Researcher: The target is a disease resistance R13L4/SHOC-2-like LRR domain-containing protein from Eumetazoa, possibly just one domain: MSKSLKKIVEESREKNQPEVDMCDRGISNMLDVPGLFTLSHITQLVLSHNKLTTVPANIADLRNIEVLNFFNNQIEELPTQISSLQKLKHLNLGMNRLNTLPRGFGSLPALEVLDLTYNNLNENSLPGNFFYLTTLRALYLSDNDFEILPPDIGKLTKLQIVSNLSKFLENQFTFAMLVGIESSQFEK

The starting antibody Fv is: VH: EVQLVESGGGLVQPGGSLRLSCAASGFTLSDYDIHWVRQAPGKGLEWVASILAKGGSTSYADSVKGRFTISADTSKNTAYLQMNSLRAEDTAVYYCARESYGGVGSYSSKFYWGQGTLVTVSS VL: DIQMTQSPSSLSASVGDRVTITCRASQDILDYLAWYQQKPGKAPKLLIYSASSLQSGVPSRFSGSRSGTDFTLTISSLQPEDFATYYCQQSLSLPLTFGQGTKVEIK

Computed backbone of the complex, before any changes:
């Protein structure tokens, strides 16, 4: 049987445990988890398969977080404060209800993996600074409403994996990356 | 309490068809990505197919593309692998597996495995 | 596709020995690597996820490490129940790919 949410938080605090797993716990509001945002030491938080509709600005209090997993919730928007997470490397927002990302999302300085699979995103949903995510290595965009990819995606020169796109979008991605490589080579 | 039970394996002639089932209990199957992984006798593990949660995208290994179809039936909490145009090299134990947290690219991805079902393709 | 090259293919060892198994990815997979143990007639069992994190219920004699694209599974003091075949698996992209396996046998 699973431990209670309160017990999970207490054990993490008492034993300085860096990873917190709250997968499939019926959580609809993160503020209802007592003491969650006091765990400033944690590096990983799993909240997959819950019933979240929003993420509170308090997410910024988790200053050491490297991994956030919100897979399979009902999240409609993210707080702008998510971009203050200096160590965030892995963000899973797959299977949610996002139709946009917050202003300033591209200010995340360490983001390497972003999963946006199965949302309501299209080519106009990405914020203007999205293409400043120059640390990004993998981007998962399948099962959204993209008809085209913005050509500025080619500015993400470390990006190696973009998964599960239609053949048409795969070809556009390949072309944008080729143009991006040529541009960076010649701008010196 | 999470369980995956494969069934439907057996002996089949080359060119034949077979449908494998993966019955899930202890969780709602459609909430998770499901994979089929096979192992030929005395050989290693080979990924075969995946179906993403909530009826999302399907993907197939090149060796089976066009011949195998992965699907799920939410009313029966069961995933399926329809195998057509079977060949001798398809002989293997077939496992179904569930992702623990999310799909491909999910940090800390862990699998729960079924016990497997044997498919033998022989004249 | 990401290829996983595992070595050695087999090894013989005695109870109490330190055993090291390596796995090399054909490209950077970050720490998206798992180690599995498989005994004859059984499904694979997860030992290590995220390259170095020990799965709950797995003995602490098992550990994993990463250096770039090279990954290592270590058994610090081999026990009788550890004779099995071990596989690495990358989980960064489809197709999901496994190492060829390492069979650990009794000397």
């Amino acid at each position: 049987m699973s431990k209670s949410l309160k017990k999970i938080v207490e054990e993490s605090r008492e034993k300085n445990q860096p990873e917190v797993d709250m997968c499939d716990r019926g959580i609809s509001n993160m503020l209802d988890v007592p003491g969650l945002f006091t765990l400033s030491h944690i590096t990983q938080l799993v909240l997959s398969h819950n019933k979240l509709t929003t993420v509170p600005a308090n997410i910024a209090d988790l200053r050491n977080i490297e991994v956030l997993n919100f897979f399979n919730n009902q999240i409609e928007e993210l707080p702008t404060q998510i971009s203050s997470l200096q160590k965030l490397k892995h963000l899973n927002l797959g299977m949610n209800r996002l139709n946009t990302l917050p202003r300033g999302f591209g200010s995340l300085p360490a983001l390497e993996v972003l999963d946006l699979t199965y949302n309501n995103l299209n080519e106009n949903s990405l914020p203007g600074n999205f293409f400043y995510l120059t640390t990004l290595r993998a981007l998962y965009l399948s099962d959204n409403d993209f008809e085209i990819l913005p050509p500025d995606i080619g500015k993400l020169t470390k990006l190696q994996i973009v998964s599960n796109l239609s053949k048409f979008l795969e070809n556009q991605f390949t072309f944008a990356m080729l143009v991006g490589i040529e541009s960076s080579q010649f701008e010196k | 309490e999470v369980q995956l039970v494969e069934s439907g394996g057996g002996l089949v002639q080359p060119g034949g068809s077979l449908r494998l089932s993966c019955a899930a209990s202890g969780f709602t199957l459609s909430d998770y990505d499901i994979h089929w992984v096979r192992q030929a006798p005395g050989k290693g593990l080979e990924w075969v197919a995946s179906i993403l949660a909530k009826g999302g995208s399907t993907s197939y290994a090149d060796s089976v593309k066009g011949r195998f179809t992965i699907s799920a039936d939410t009313s029966k909490n069961t995933a399926y692998l329809q195998m057509n145009s079977l060949r001798a090299e398809d002989t293997a134990v077939y496992y179904c597996a569930r992702e623990s947290y999310g799909g491909v690219g999910s940090y800390s991805s862990k699998f729960y495995w079924g016990q497997g079902t044997l498919v033998t393709v022989s004249s | 596709d990401i290829q996983m090259t595992q070595s050695p293919s087999s090894l013989s060892a005695s109870v109490g020995d330190r055993v090291t198994i390596t796995c090399r990815a054909s490209q950077d997979i970050l720490d998206y690597l798992a180690w599995y143990q498989q005994k004859p007639g059984k499904a694979p069992k997860l030992l290590i996820y995220s390259a170095s994190s020990l799965q709950s219920g797995v003995p602490s004699r098992f550990s994993g490490s990463r250096s770039g694209t090279d990954f290592t599974l270590t058994i610090s003091s081999l026990q009788p129940e550890d004779f099995a075949t071990y596989y690495c698996q990358q989980s960064l992209s489809l197709p999901l790919t496994f190492g060829q396996g390492t069979k650990v046998e009794i000397k």

How does it sit?

Modeller: Every structure and binding effect here, however plausible, is computed rather than measured. Numbering is sequential along each chain. HC and LC mark the antibody's heavy and light chains, and unprefixed residues are the target's.

HC CDR-H3 lies across the target's strands, reaching D21, Q44, V67 and H90, while CDR-H1 and CDR-H2 meet loop residues H49, M95 and Y118. The LC covers E19, H90, V113, R137, Y140 and I161. This design is our first parent sequence, the best so far against which a mutant is judged.

Researcher: LC Y32 hydrogen-bonds to H90 and packs against H90 and V113; LC L92 rests on I161. True or false: LC Y32I + LC L92F would cost binding.

Modeller: True, the predicted loss is large. LC F92 adds contact with A138, but LC I32 touches nothing steadily. Isoleucine is shorter and lacks tyrosine's hydroxyl, which probably matters beside H90.

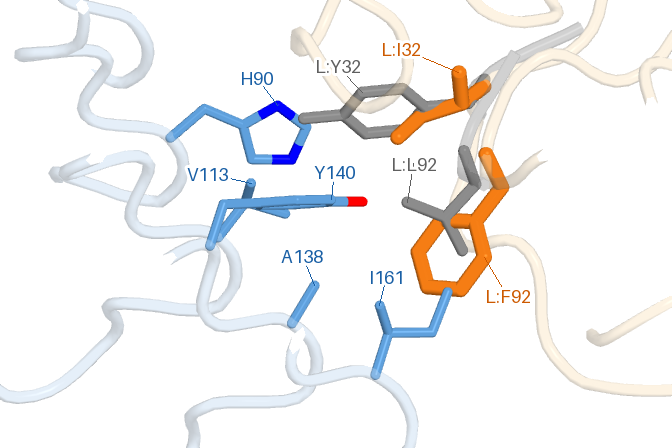
LC Y32I + LC L92F near H90, V113 and I161, with old side chains gray, new ones orange and target residues blue. Throughout, dashed lines are the polar contacts of just the one model drawn; some don't hold up in repeat predictions, and the text doesn't count them.

Researcher: HC D31 and HC G102 only graze H49 and F71. Can you tell me whether HC D31N + HC G102H damages the interface?

Modeller: Yes, predicted binding suffers badly, and no reliable pose emerges. Histidine may not fit where glycine sits in CDR-H3, though either mutation could be responsible.

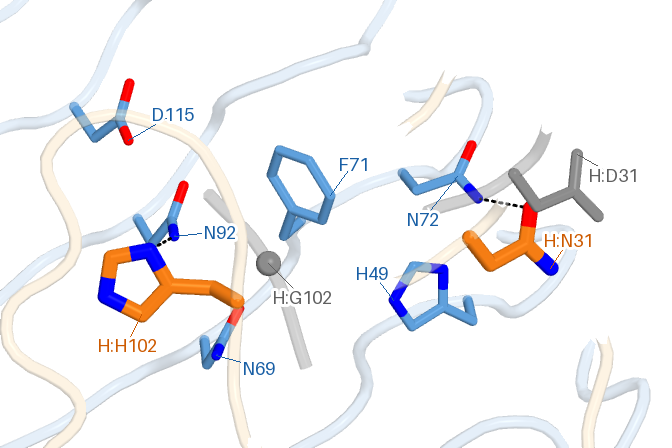
HC D31N + HC G102H near H49, F71 and N72.

Researcher: HC D33 has no steady contact, HC G103 brushes F71, and HC S108 hydrogen-bonds to Q44. Is HC D33S + HC G103S + HC S108A an improvement?

Modeller: Yes, a predicted improvement, and it becomes the parent sequence. HC S103 packs against F71 and hydrogen-bonds to D115, HC S33 stays out of contact, and HC A108 gives up the Q44 bond. A small hydroxyl reaching a carboxylate plausibly helps, but the three share the credit.

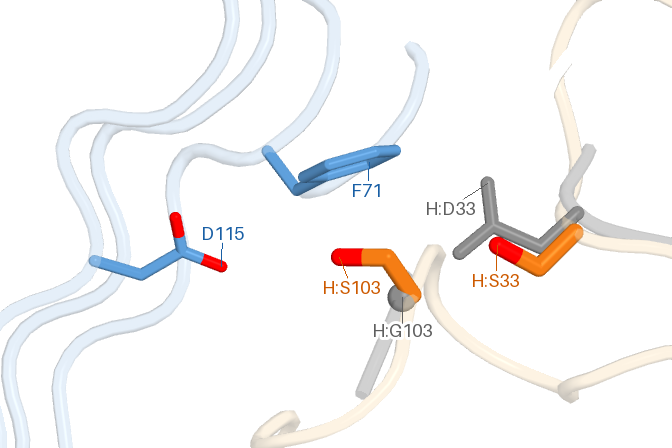
HC G103S + HC D33S with F71 and D115.

Researcher: HC D31 now rests on N72, and HC V104 skims D115 and Y140. Could HC D31L + HC V104F tighten the hold?

Modeller: No, the modelled hold is much looser. HC L31 meets H49 and HC F104 meets F71, M95 and Y118, but the antibody shifts and HC S103 loses its D115 bond. The added bulk seems to displace it.

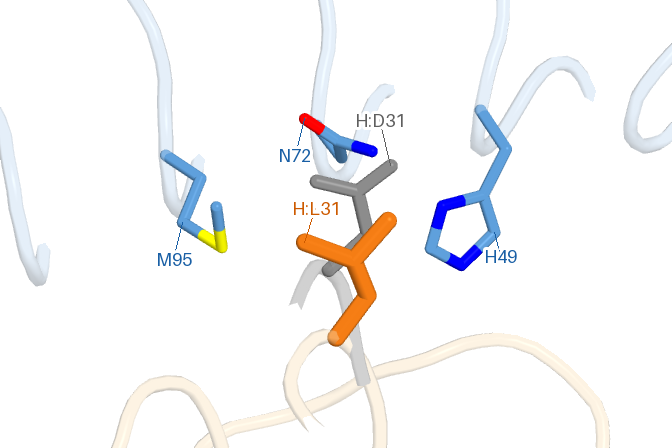
HC D31L near H49, N72 and M95.

Researcher: HC G55 grazes Y118 and D143. HC Y101 packs against D21, C23 and V46, hydrogen-bonding to D21 and, through its backbone, H49. True or false: HC G55F + HC Y101D + HC V104F would cost binding.

Modeller: True, predicted binding falls sharply. The pose moves, HC D101 bonds to N69, and HC F104 finds no steady partner. HC F55 lands on M95 and Y118 while HC K54 loses Y118, suggesting crowding there.

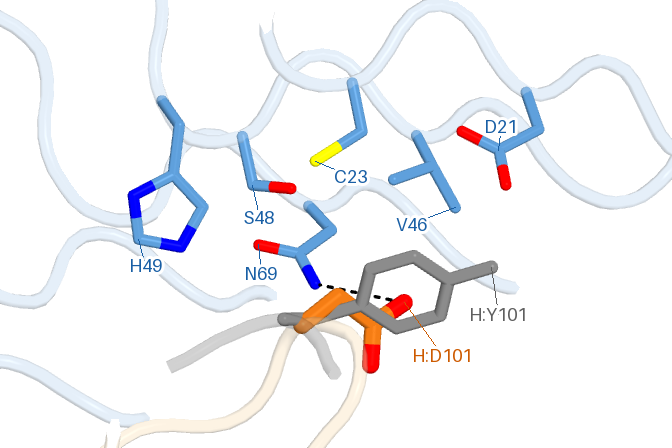
HC Y101D near D21, H49 and N69.

Researcher: HC S103 holds F71 and D115, LC Y49 hydrogen-bonds to E19, and LC L92 lies on I161. Does HC S103T + LC Y49F + LC L92Y damage the interface?

Modeller: Yes, severely, in the prediction. HC T103 keeps its partners and adds T117, and LC Y92 gains a bond to Q160. LC F49, lacking the hydroxyl, loses E19, which may contribute, but the contacts hardly explain so large a drop.

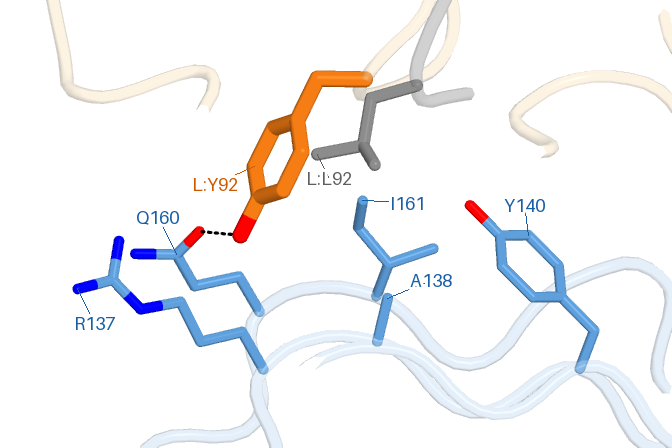
LC L92Y near Y140, Q160 and I161.

Researcher: HC G55 and HC G102 make only glancing contacts, while LC D28 forms a salt bridge with R137. Is HC G55H + HC G102E + LC D28Q a step forward?

Modeller: No, it's a big predicted step backward, without a trustworthy pose. Glutamine removes the charge facing R137, and both mutants replacing HC G102 so far lack a clear pose, so that glycine may be needed.

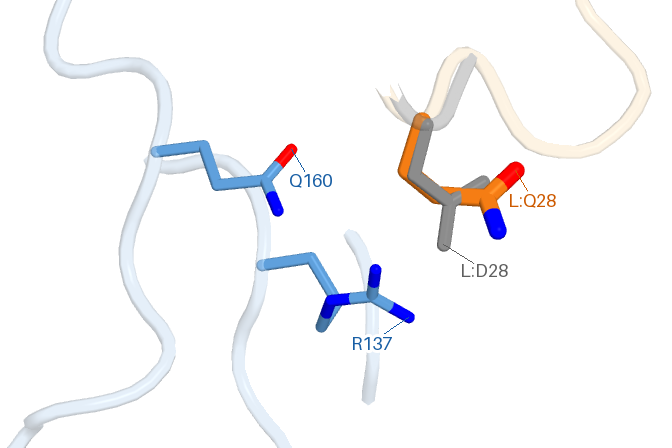
LC D28Q near R137 and Q160, laid onto the parent sequence's pose.

Researcher: HC D31 touches N72, HC G55 skirts Y118, and HC S106 hydrogen-bonds to N92. Could HC D31I + HC G55W + HC S106W give a tighter hold?

Modeller: No, a far looser one is predicted. HC I31 meets H49, HC W55 meets N72 and M95, and HC W106 spreads over N69 and H90 to N92. The antibody shifts, pulling HC K54 off M95 and Y118 and HC S103 off F71. The tryptophans probably need more room than exists.

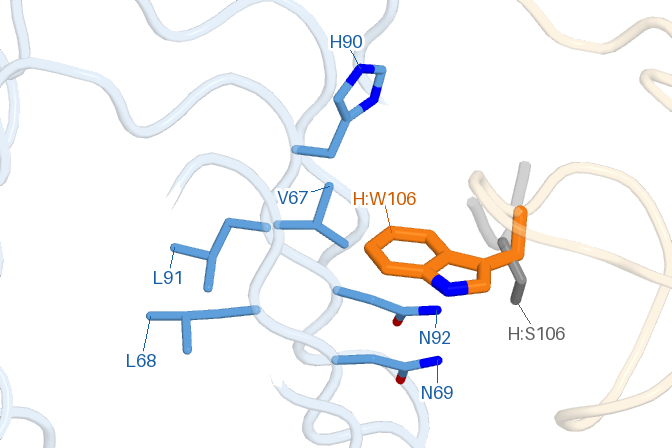
HC S106W near N69, H90 and N92.

Researcher: HC Y101 still contacts D21, C23, V46 and H49, and HC Y107 lies against V67 and H90. True or false: HC Y101D + HC Y107H would cost binding.

Modeller: False; it gains predicted binding and becomes the parent sequence. HC D101 trades the tyrosine's contacts for a hydrogen bond to N69, whose amide suits a carboxylate. HC H107 keeps V67 and H90 with a smaller ring. The contacts don't fully explain the gain, but HC Y101D's earlier poor showing may reflect its two phenylalanine companions.

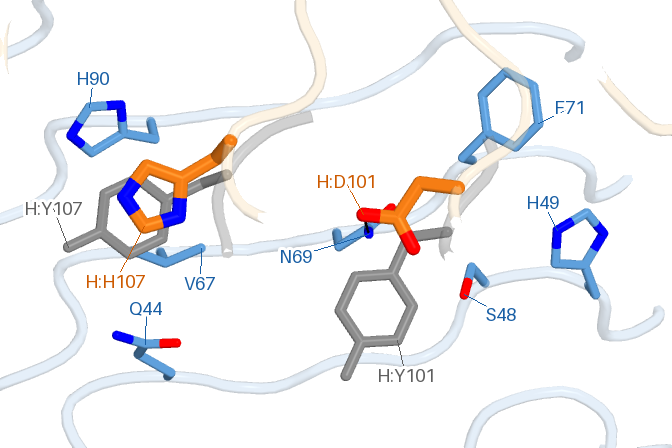
HC Y101D + HC Y107H near V67, N69 and H90.

Researcher: HC G55 sits lightly by Y118, and LC L30 packs against E112 and R137. Can you tell me whether HC G55F + LC L30F harms the interface?

Modeller: Yes, binding is expected to suffer heavily. LC F30 adds H90 and V113, and HC F55 covers M95 and Y118, but HC K54 again loses Y118 and HC D31 leaves N72. The rings may be disturbing an existing fit.

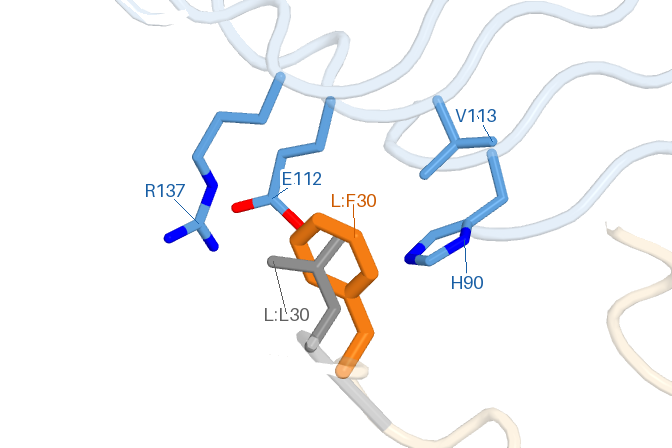
LC L30F near H90, E112, V113 and R137.

Researcher: HC S59 hydrogen-bonds to N164, and HC G105 brushes Y140. Is HC S59K + HC G105R an improvement?

Modeller: No, it's a predicted step backward. HC R105 forms salt bridges with D115 and E187, but HC K59 exchanges the N164 bond for contact with K188. Like charges there, and the cost of burying arginine, could outweigh the bridges.

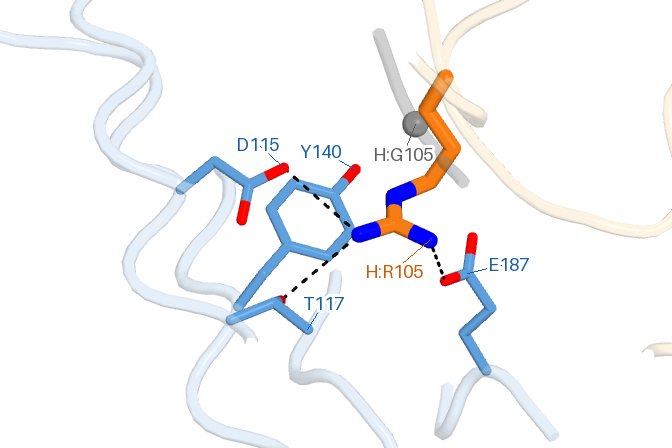
HC G105R near D115, Y140 and E187.

Researcher: With HC G55 barely reaching D143 and HC S59 bonded to N164, could HC G55S + HC S59T strengthen the hold?

Modeller: No, the predicted hold stays similar, so the parent sequence stands. HC S55 packs against Y118 and bonds to D143, while HC T59 loses the N164 bond. The effects may cancel, and serine seems small enough to fit at HC 55.

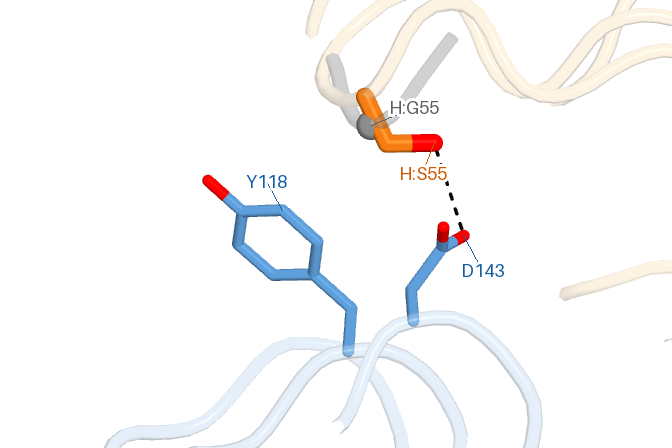
HC G55S with Y118 and D143.

Researcher: LC S53 grazes E19; LC L92 packs against I161 and its backbone bonds to Y140. True or false: LC S53Q + LC L92G would cost binding.

Modeller: True, much of the predicted binding is lost. LC Q53 has no steady contact, and LC G92 keeps only the backbone bond. The pose shifts and LC Y32 leaves H90 for I161, perhaps filling the space leucine vacates.

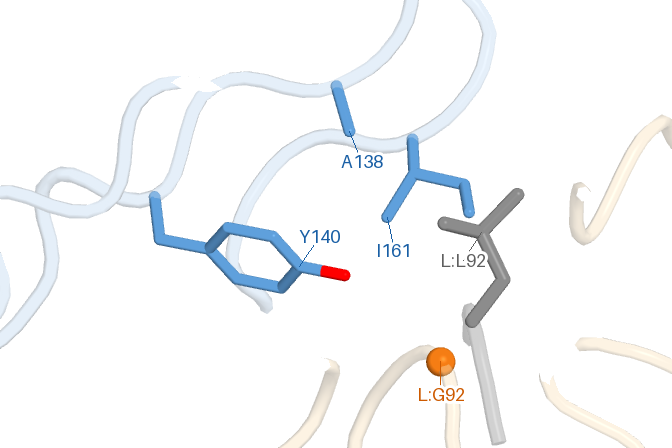
LC L92G near A138, Y140 and I161.

Researcher: HC K54 lies on M95 and Y118, HC S57 bonds to N164, and LC L30 meets E112 and R137. Does HC K54G + HC S57F + LC L30F damage the interface?

Modeller: Yes, modelled binding suffers greatly. HC G54 manages only a backbone bond to Y118, HC F57 packs against N164 with a backbone bond to D143, and LC F30 again adds H90 and V113. Losing lysine's long aliphatic stem is one likely cost.

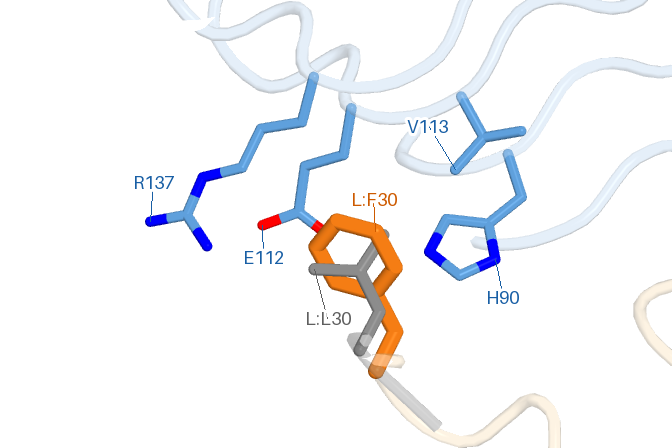
LC L30F with H90, E112, V113 and R137.

Researcher: HC D31 rests on N72 and HC Y32 on H49. Does HC D31F + HC Y32Q improve on the parent sequence?

Modeller: No, it's predicted to be worse. HC F31 keeps N72, but HC Q32 scarcely reaches H49, which probably prefers an aromatic ring against its own.

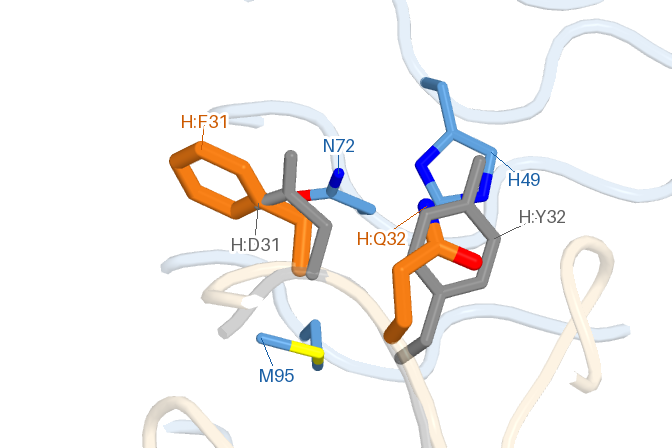
HC D31F + HC Y32Q near H49 and N72.

Researcher: HC S103 holds F71 and D115, LC D28 pairs with R137, and LC S93 touches I161. Could HC S103T + LC D28Y + LC S93V bind more tightly?

Modeller: No, the computed hold is much weaker. HC T103 and LC V93 keep those partners, while LC Y28 merely packs against R137. The missing salt bridge is the natural suspect, though threonine at HC 103 appears in two losing mutants.

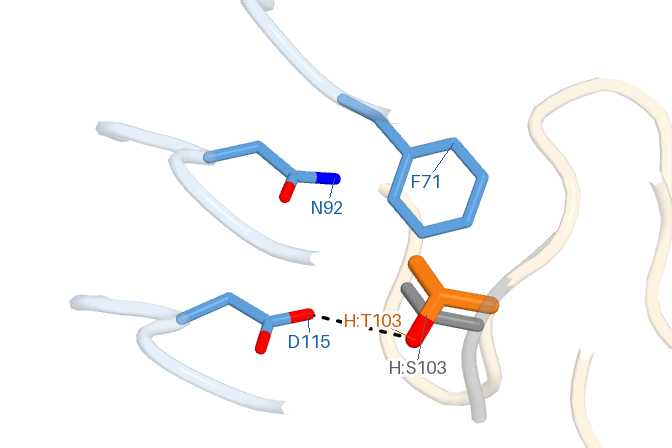
HC S103T near F71, N92 and D115.

Researcher: HC G105 skims Y140, and LC D28 and LC L30 both contact R137. True or false: HC G105Y + LC D28Y + LC L30K would cost binding.

Modeller: True, the predicted loss is large, with no dependable pose. Removing an acid and adding lysine beside R137 should be unfavorable, and tyrosine may crowd CDR-H3.

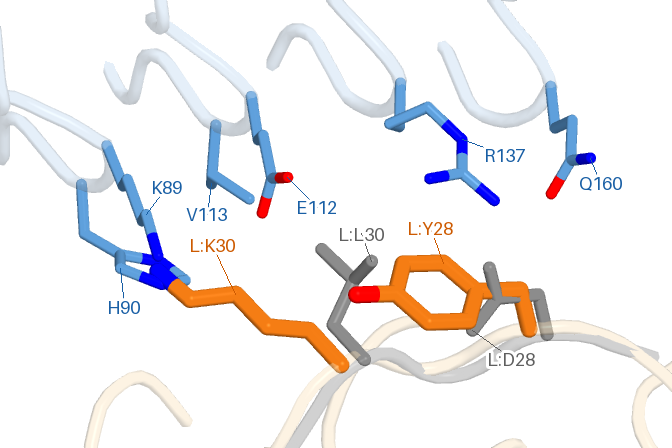
LC D28Y + LC L30K near E112 and R137, laid onto the parent sequence's pose.

Researcher: Which design is best overall?

Modeller: The one carrying HC D33S + HC Y101D + HC G103S + HC Y107H + HC S108A, with the LC unchanged. It is predicted to bind better than the start, with a confidently modelled interface. Its sequence is: VH: EVQLVESGGGLVQPGGSLRLSCAASGFTLSDYSIHWVRQAPGKGLEWVASILAKGGSTSYADSVKGRFTISADTSKNTAYLQMNSLRAEDTAVYYCARESDGSVGSHASKFYWGQGTLVTVSS VL: DIQMTQSPSSLSASVGDRVTITCRASQDILDYLAWYQQKPGKAPKLLIYSASSLQSGVPSRFSGSRSGTDFTLTISSLQPEDFATYYCQQSLSLPLTFGQGTKVEIK

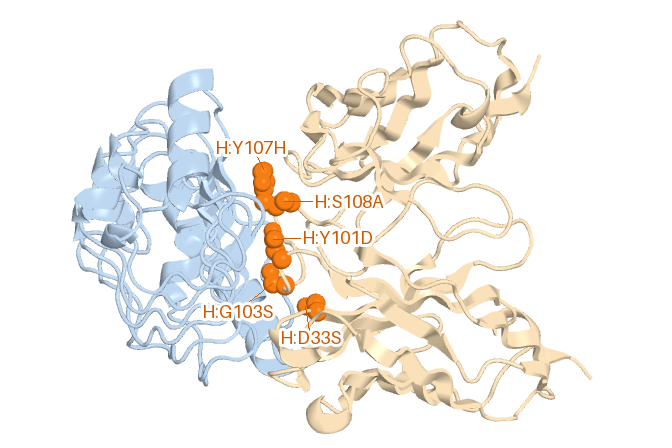
The final complex, with the target pale blue, the antibody pale orange and side chains differing from the start as orange spheres.

Researcher: What does this target want from a binder?

Modeller: The predictions favor compact, polar side chains in CDR-H3: aspartate at HC 101 for N69, serine at HC 103 for F71 and D115, and histidine at HC 107 against V67 and H90. Around them, they favor HC Y32 on H49, HC K54 across M95 and Y118, and serines at HC 57 and HC 59 for N164. On the LC, they favor an acid at LC 28 for R137, tyrosine at LC 32 for H90, and medium-sized leucines at LC 30 and LC 92.

They disfavor bulky replacements at HC 31, HC 55, HC 102 and HC 104 to 106, and removing the negative charge beside R137. Since every mutant combines mutations, these single-position preferences are inferences. Extra contacts alone are a poor guide, as large side chains here often gain them while established ones are lost.